A binder for barstar, the ribonuclease (barnase) inhibitor from Deinococcus humi, faced a mixed surface at this site. Helices and loops placed aspartates and glutamines, which are costly to bury without polar partners, among aromatic rings and leucines that suit nonpolar cover.

Target sequence: MTARDKHLRFDLDARVMTTEKEFHSEIAGKMSFPSSYGGGMNALFDVLTDLAWFDFDSLEVNIQNSIFLLVDEPPELRRTLQEVLNDVSQYWSQPLELGEAWDHPAIEFKVTYAAYQLDLL

Starting nanobody sequence: QVQLQESGGGLVQPGGSLRLSCAASGSTFRILRMGWYRQVPGKERELVATISGLGAADFADSARGRFTISRGNAKNTVYLQMNNLKPEDTAVYYCWSLTVSGGLEPTWGQGTQVTVSS

Computed backbone of the complex, before any changes:
């Protein structure tokens, strides 16, 4: 039996994601989003629930220095982002078994937040 | 909690065209995929077409090349353009959606009759 233990991890640095535009640019680059990606929370949800360009059994997005995440935006935008990411995790956590090409098993999609890191150099 | 409202069915001659529309409404939800199934009396519902949030479309073999599917700007509406209709396309067409709302649960519309008759 071949082990299916492909875990993907993406580290995003919130110090360069203090605005919504910066967030979309950084995640799109790090996770190789399609060139048609224009940003926005609905487009983010659509892309993260697709991910057909990756082959994985589990996936983690780690947001480093998270105290800076969207700090130059109204606070409700950070809550909206967290809700979108939670909805993505919920989507992947449930198997989709409709007999279609786009089915998938239950997959752990995890978003982690590290408040900040002491990198004073 | 999602409700689907369909429109556009009717009677058409062979070779004709119809456009079906479906709008999703309800409390907070996110739509993963919308589309259309159809049912001929005495048979199981069968896929006609679906479309994802990214615009990836899937078609049954019988629909490929004659039907197109699209989503509205808000992505809560789906349209099925049916061209070159044939008598075997006669069926009740059901709008269908898959949403994330605490669980992956499909929702069905009430169905609209499409009749292709000479």

All structures and outcomes here were computational predictions, untested by experiment. Numbering is sequential along each chain, without an antibody scheme.

In the starting model, the binder's CDR1 set Arg30 against target Phe45 and in a salt bridge with Asp87, while CDR2 Leu54 covered target Asp46, Val47 and Asp50. CDR3 lay along the target from Gln90 to Trp102. Each trial mutated the best design so far, called the parent sequence, and only improvements were carried forward.

Trial 1 predicted that, should Arg33Tyr + Trp96Leu + Leu98Val be made, recognition of the target would deteriorate sharply. In the parent sequence, CDR1 Arg33 and CDR3 Trp96 both met target Trp102, with Trp96 also reaching target Leu98, and the binder's own Leu98 rested on target Leu96. The variant could not be placed reliably. Reduced cover of this hydrophobic loop was a plausible cause, though no single mutation could be blamed.

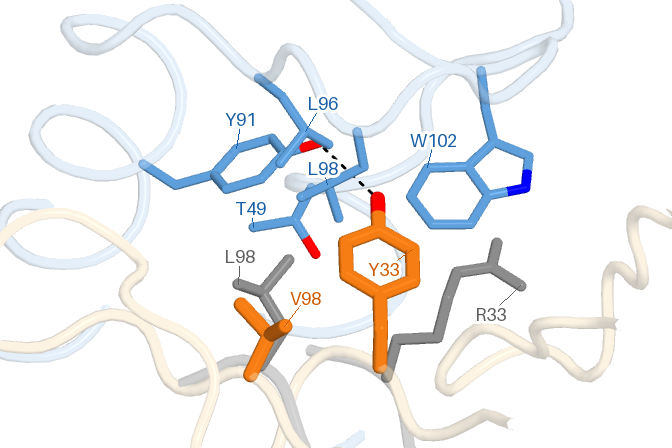
Arg33Tyr and Leu98Val near target Leu96, Leu98 and Trp102, with old side chains gray, new ones orange and target residues blue. Here and below, any dashes link polar atoms that lie close in one sampled model; some don't hold up in repeat predictions, and the text doesn't count them.

When Leu54Phe + Trp96Tyr was introduced in trial 2, the modelled complex was much weaker. One mutation put a ring where leucine had fitted against target Val47 and the nearby aspartates, and the other shrank the ring facing target Trp102. No dependable binding geometry emerged to distinguish crowding from lost packing.

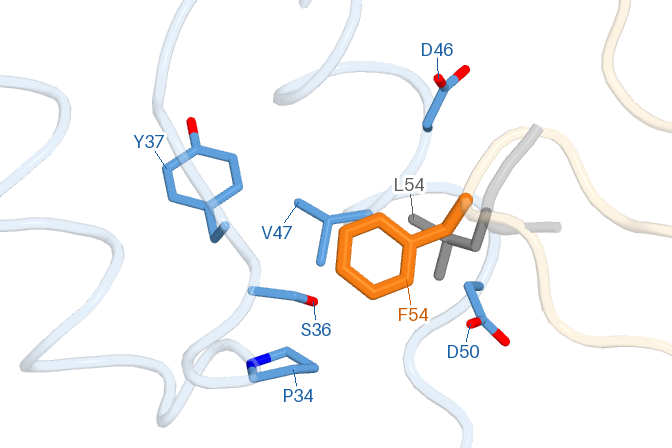
Leu54Phe beside target Asp46, Val47 and Asp50.

The Arg33Lys + Leu98Tyr + Leu104Trp variant of trial 3 was predicted to engage the target far less strongly than the parent sequence did. CDR3 Leu104 had lain against target Tyr91 and Gln94, its backbone hydrogen-bonded to the latter. Keeping a positive charge at binder position 33 did not preserve a well-defined complex. The two larger rings may have fitted poorly, but their contacts could not be assigned.

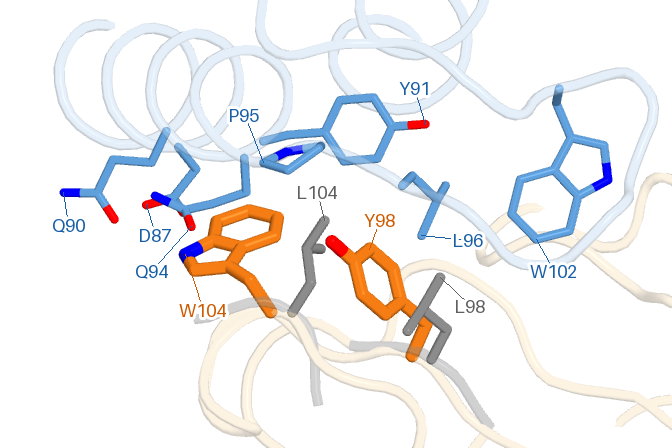
Leu104Trp and Leu98Tyr near target Tyr91, Gln94 and Leu96.

After Arg30Leu + Arg33Asp in trial 4, the computed affinity was lower. Leucine could not reproduce the salt bridge to target Asp87, and aspartate replaced the long side chain that had leaned on target Trp102. The variant's placement was uncertain, but trading two positive charges for a negative one probably suited this acidic surface badly.

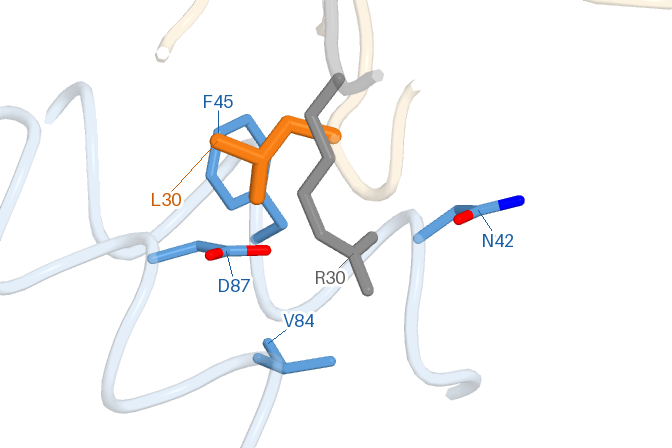
Arg30Leu, with the variant laid onto the parent's pose, near target Phe45 and Asp87.

With the parent sequence as the baseline, Leu54Tyr + Leu104Met in trial 5 greatly lowered predicted affinity. The leucines that had covered target Val47 and Tyr91 were both replaced, and the model settled on no convincing arrangement. An aromatic at binder position 54 had now accompanied two large losses, though never alone.

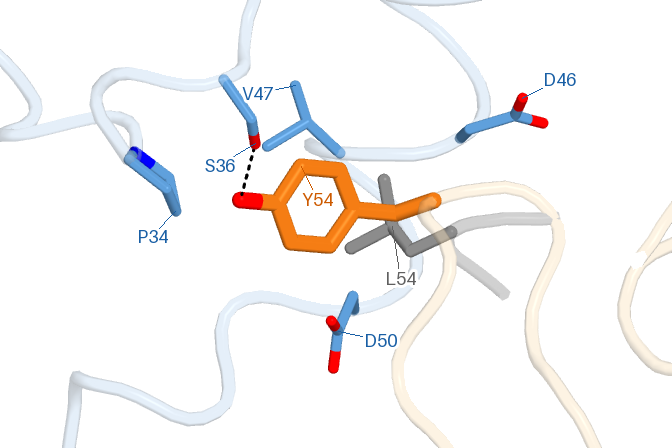
Leu54Tyr beside target Asp46, Val47 and Asp50.

Trial 6 predicted that recognition would deteriorate should Leu98Val be made by itself. The binder again lacked a trustworthy position on the target. Valine is shorter than leucine and branches nearer the backbone, so it may have failed to maintain the contact with target Leu96.

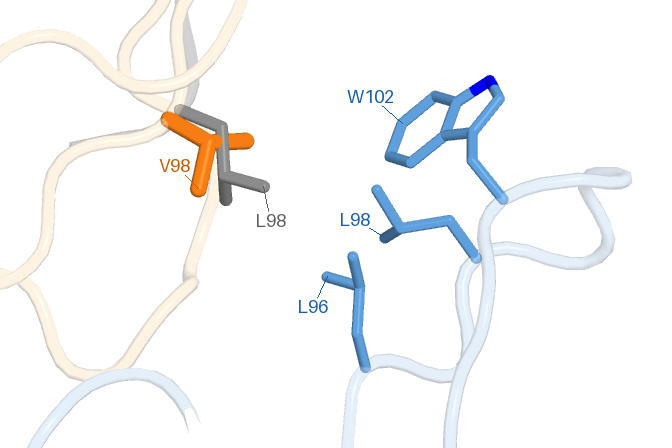
Binder Leu98Val near target Leu96, Leu98 and Trp102.

When Gly103Arg was introduced in trial 7, the predicted complex was about as tight as before, and the mutation was not kept. This CDR3 glycine had grazed target Gln90 and Gln94, and arginine only brushed Gln94. Binder Gly102 gained a backbone hydrogen bond to target Gln94 without evident benefit.

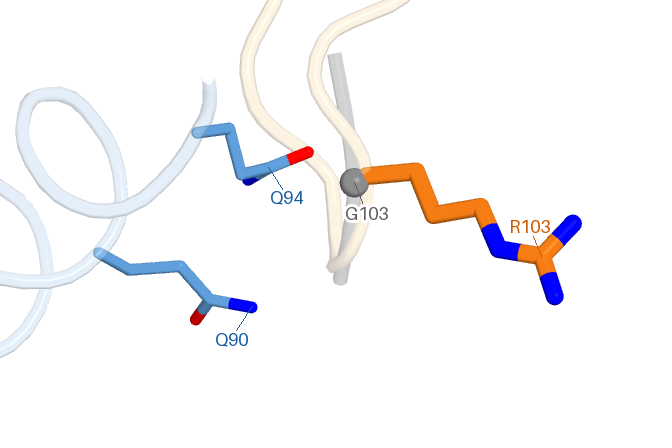
Gly103Arg beside target Gln90 and Gln94.

The Val100Leu variant of trial 8 engaged the target far more strongly in the model than the parent sequence did, and took its place. In CDR3, valine had reached target Gln90 and Tyr91. Leucine kept both and extended to Phe45 and Asp87. The extra carbon apparently filled space beside the two aromatic rings, burying more nonpolar surface.

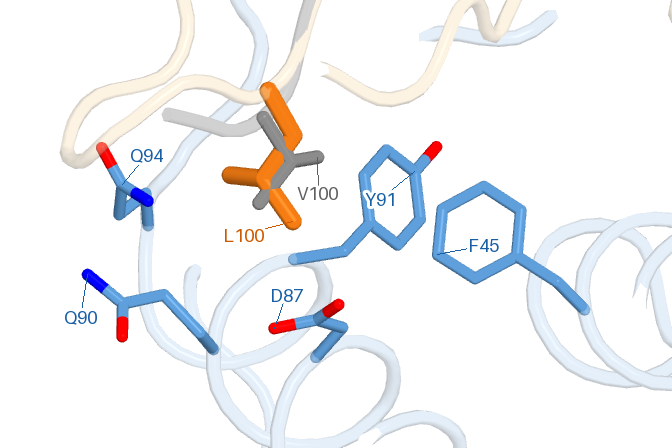
Val100Leu among target Phe45, Asp87, Gln90 and Tyr91.

After Leu98Tyr in trial 9, the expected affinity was lower. Tyrosine retained target Leu96 and added target Leu98, while binder Leu54 reached target Trp53. However, binder Leu104 lost its backbone hydrogen bond to target Gln94, suggesting that the ring displaced CDR3. With valine also unfavorable, this position seemed to need leucine's particular size and shape.

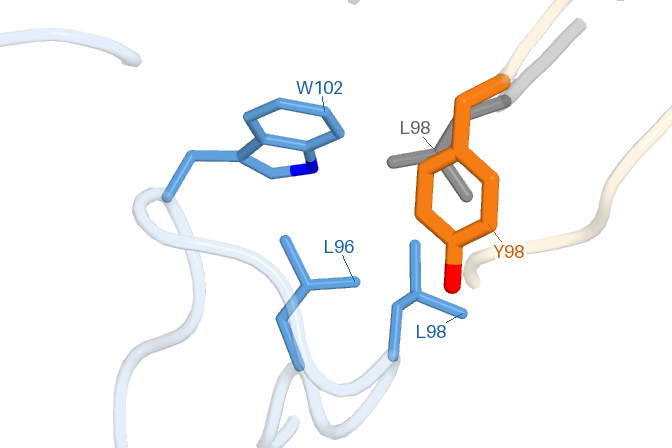
Binder Leu98Tyr near target Leu96, Leu98 and Trp102.

Relative to the parent sequence, Arg30Asn + Gly102Val in trial 10 lowered computed affinity steeply. Arginine had lain across target Phe45, Val84 and Asp87, whereas the short, neutral asparagine scarcely reached Phe45 and Asp87 and made no salt bridge. Binder Val102 kept the backbone bond to target Gln90, and Ser101 added another. The contacts pointed to the missing arginine, although the trial did not isolate it.

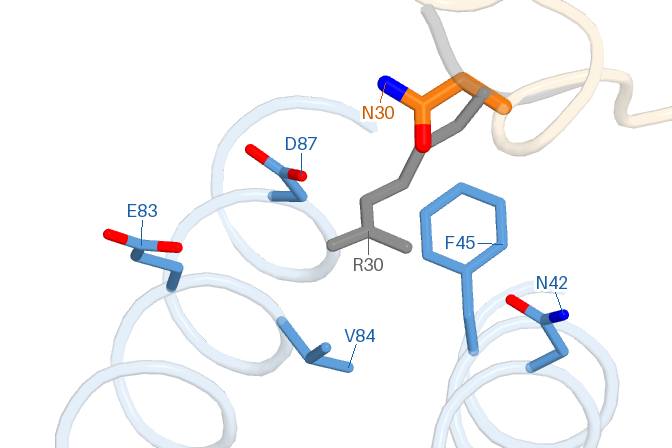
Arg30Asn near target Phe45, Val84 and Asp87.

Should Ser52Thr be made, trial 11 predicted, recognition would improve, so it joined the parent sequence. The CDR2 serine had made no consistent contact, and threonine only skimmed target Asp50. Binder Tyr37 also came to rest on target Glu100. A small shift in seating was possible, but the local contact explained little.

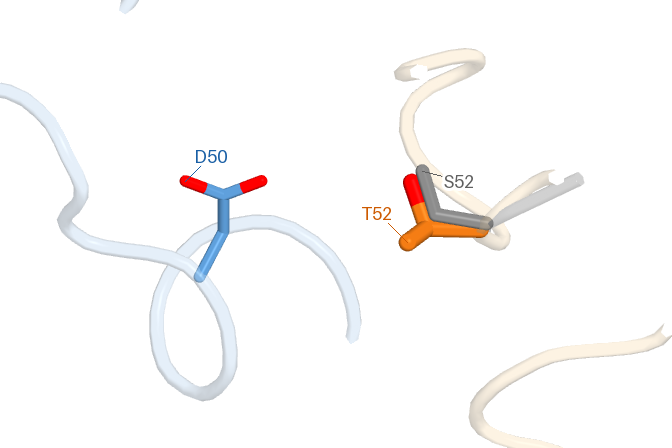
Ser52Thr beside target Asp50.

When Thr28Gly + Gly103Arg was introduced in trial 12, the modelled complex was tighter, and both mutations were kept. CDR1 position 28 had no lasting target contact before or after. Arg103 again came with a backbone bond from binder Gly102 to target Gln94. Since Gly103Arg had been neutral earlier, the gain could have reflected glycine's backbone freedom at position 28, the changed parent sequence, or the combination.

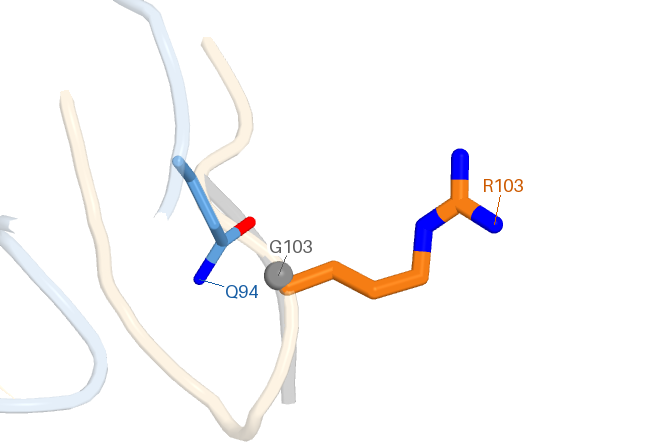
Gly103Arg beside target Gln94.

The Leu32Gln + Gly53Ser + Gly102Ala variant of trial 13 was predicted to engage the target less strongly than the parent sequence did. In CDR1, glutamine kept leucine's contacts with target Phe45 and Tyr91 but exchanged packing against Thr49 for hydrogen bonds. CDR2 Ser53 bonded to target Asp46, and the backbone bond from binder position 102 moved from target Gln94 to Gln90. The added hydrogen bonds may not have repaid the cost of stripping water from polar groups and replacing two glycines.

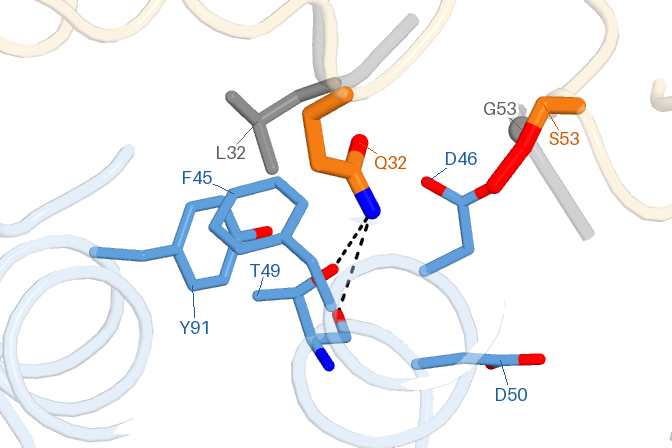
Leu32Gln and Gly53Ser near target Phe45, Asp46, Thr49 and Tyr91.

After Leu32Pro + Thr52Asn + Pro106Gln in trial 14, the predicted affinity was higher, and all three were carried forward. Proline gave up target Thr49 but kept a nonpolar face against Phe45 and Tyr91. Asparagine turned a glancing contact with target Asp50 into a hydrogen bond. CDR3 Gln106 picked up target Leu98 as binder Trp96 released it, and binder Arg30 gained a hydrogen bond to target Asn42. Any of these could have contributed.

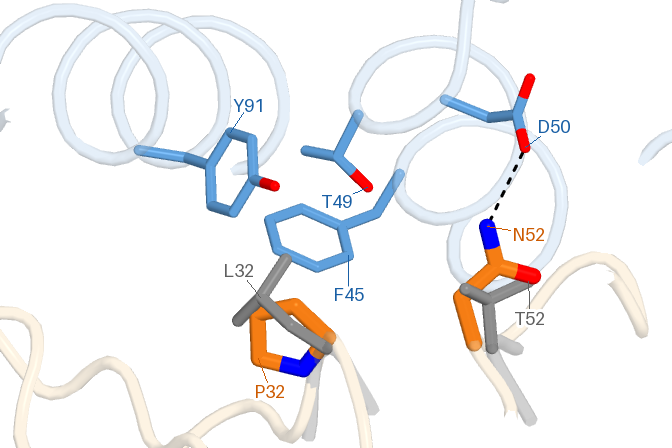
Leu32Pro and Thr52Asn near target Phe45, Asp50 and Tyr91.

With the parent sequence as the baseline, Gly53Ile in trial 15 greatly lowered modelled affinity. Glycine had hardly met target Asp46, whereas isoleucine pressed against it, as did binder Leu54. The likely penalty was a carboxylate hemmed in by hydrocarbon, or strain in a turn that needed glycine. The latter would also fit the earlier serine variant.

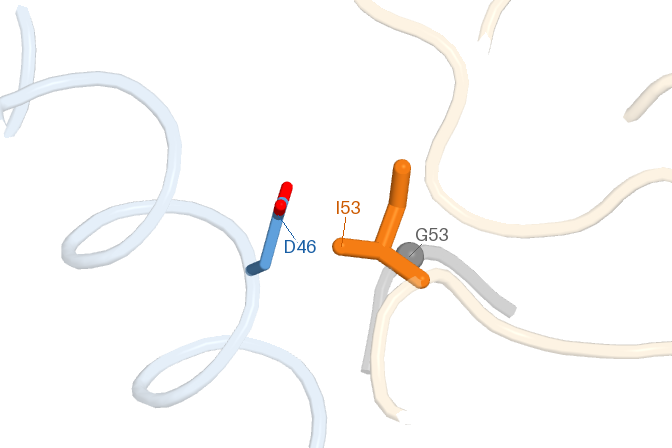
Gly53Ile beside target Asp46.

Trial 16 predicted that, should Arg33Ala + Leu100Ala + Arg103His be made, recognition would deteriorate severely. Binder Ala33 still touched target Trp102 and His103 remained peripheral, but Ala100 lost all of leucine's steady contacts. The binder's Gly102 backbone let go of target Gln94, and binder Asp58 approached the like-charged target Glu100. Given trial 8, emptying the space beside target Phe45 and Tyr91 was a probable contributor.

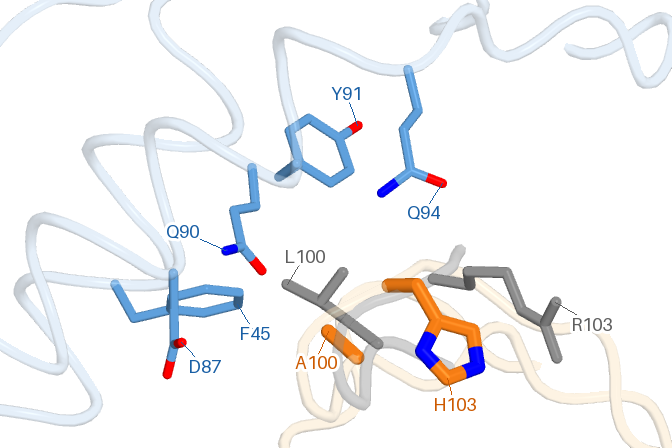
Leu100Ala and Arg103His near target Phe45, Gln90, Tyr91 and Gln94.

When Leu54Ile was introduced in trial 17, the computed strength of the complex was essentially no different, and the parent sequence stood. Isoleucine held target Val47 and Asp50 while trading Trp53 for Asp46, suggesting that either aliphatic shape could serve.

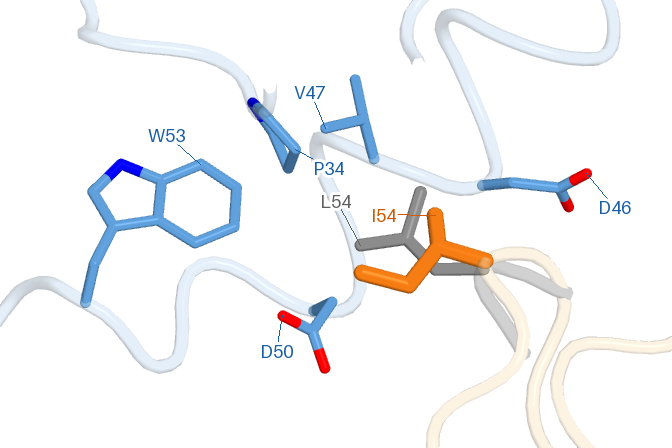
Leu54Ile among target Asp46, Val47, Asp50 and Trp53.

The best design overall came from trial 14 and was predicted to bind far better than the start. It carried Thr28Gly + Leu32Pro + Ser52Asn + Val100Leu + Gly103Arg + Pro106Gln, and its interface was modelled with confidence.

Final sequence: QVQLQESGGGLVQPGGSLRLSCAASGSGFRIPRMGWYRQVPGKERELVATINGLGAADFADSARGRFTISRGNAKNTVYLQMNNLKPEDTAVYYCWSLTLSGRLEQTWGQGTQVTVSS

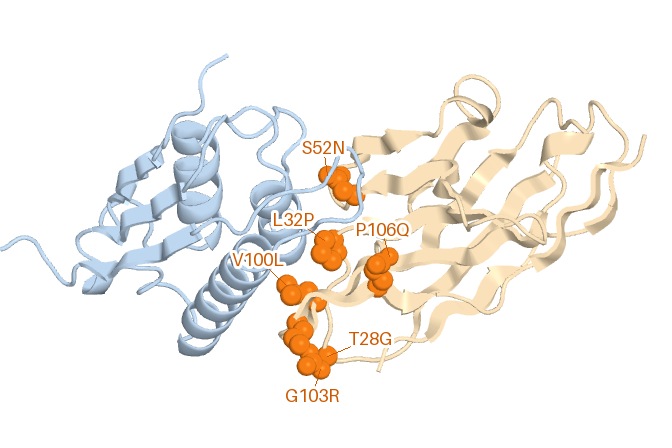
The final complex, with the target pale blue, the binder pale orange and side chains that differ from the start as orange spheres.

The predictions favored close nonpolar cover of target Phe45 and Tyr91, most clearly by binder Leu100, with Pro32 alongside. They also favored leucine at binder position 98 against target Leu96, and leucine or isoleucine at 54 against target Val47. The target's aspartates were met by complementary binder groups: Asp87 by Arg30, Asp46 by framework Lys75, and Asp50 by Asn52. Binder Arg33 and Trp96 flanked target Trp102, and the backbones of binder Gly102 and Leu104 held target Gln94, though none of these four was mutated alone. The predictions argued against bulk at binder Gly53 and against valine or tyrosine at 98. Less certainly, because the mutations came in combinations, they disfavored aromatics at 54, loss of Arg30 and alanine at 100.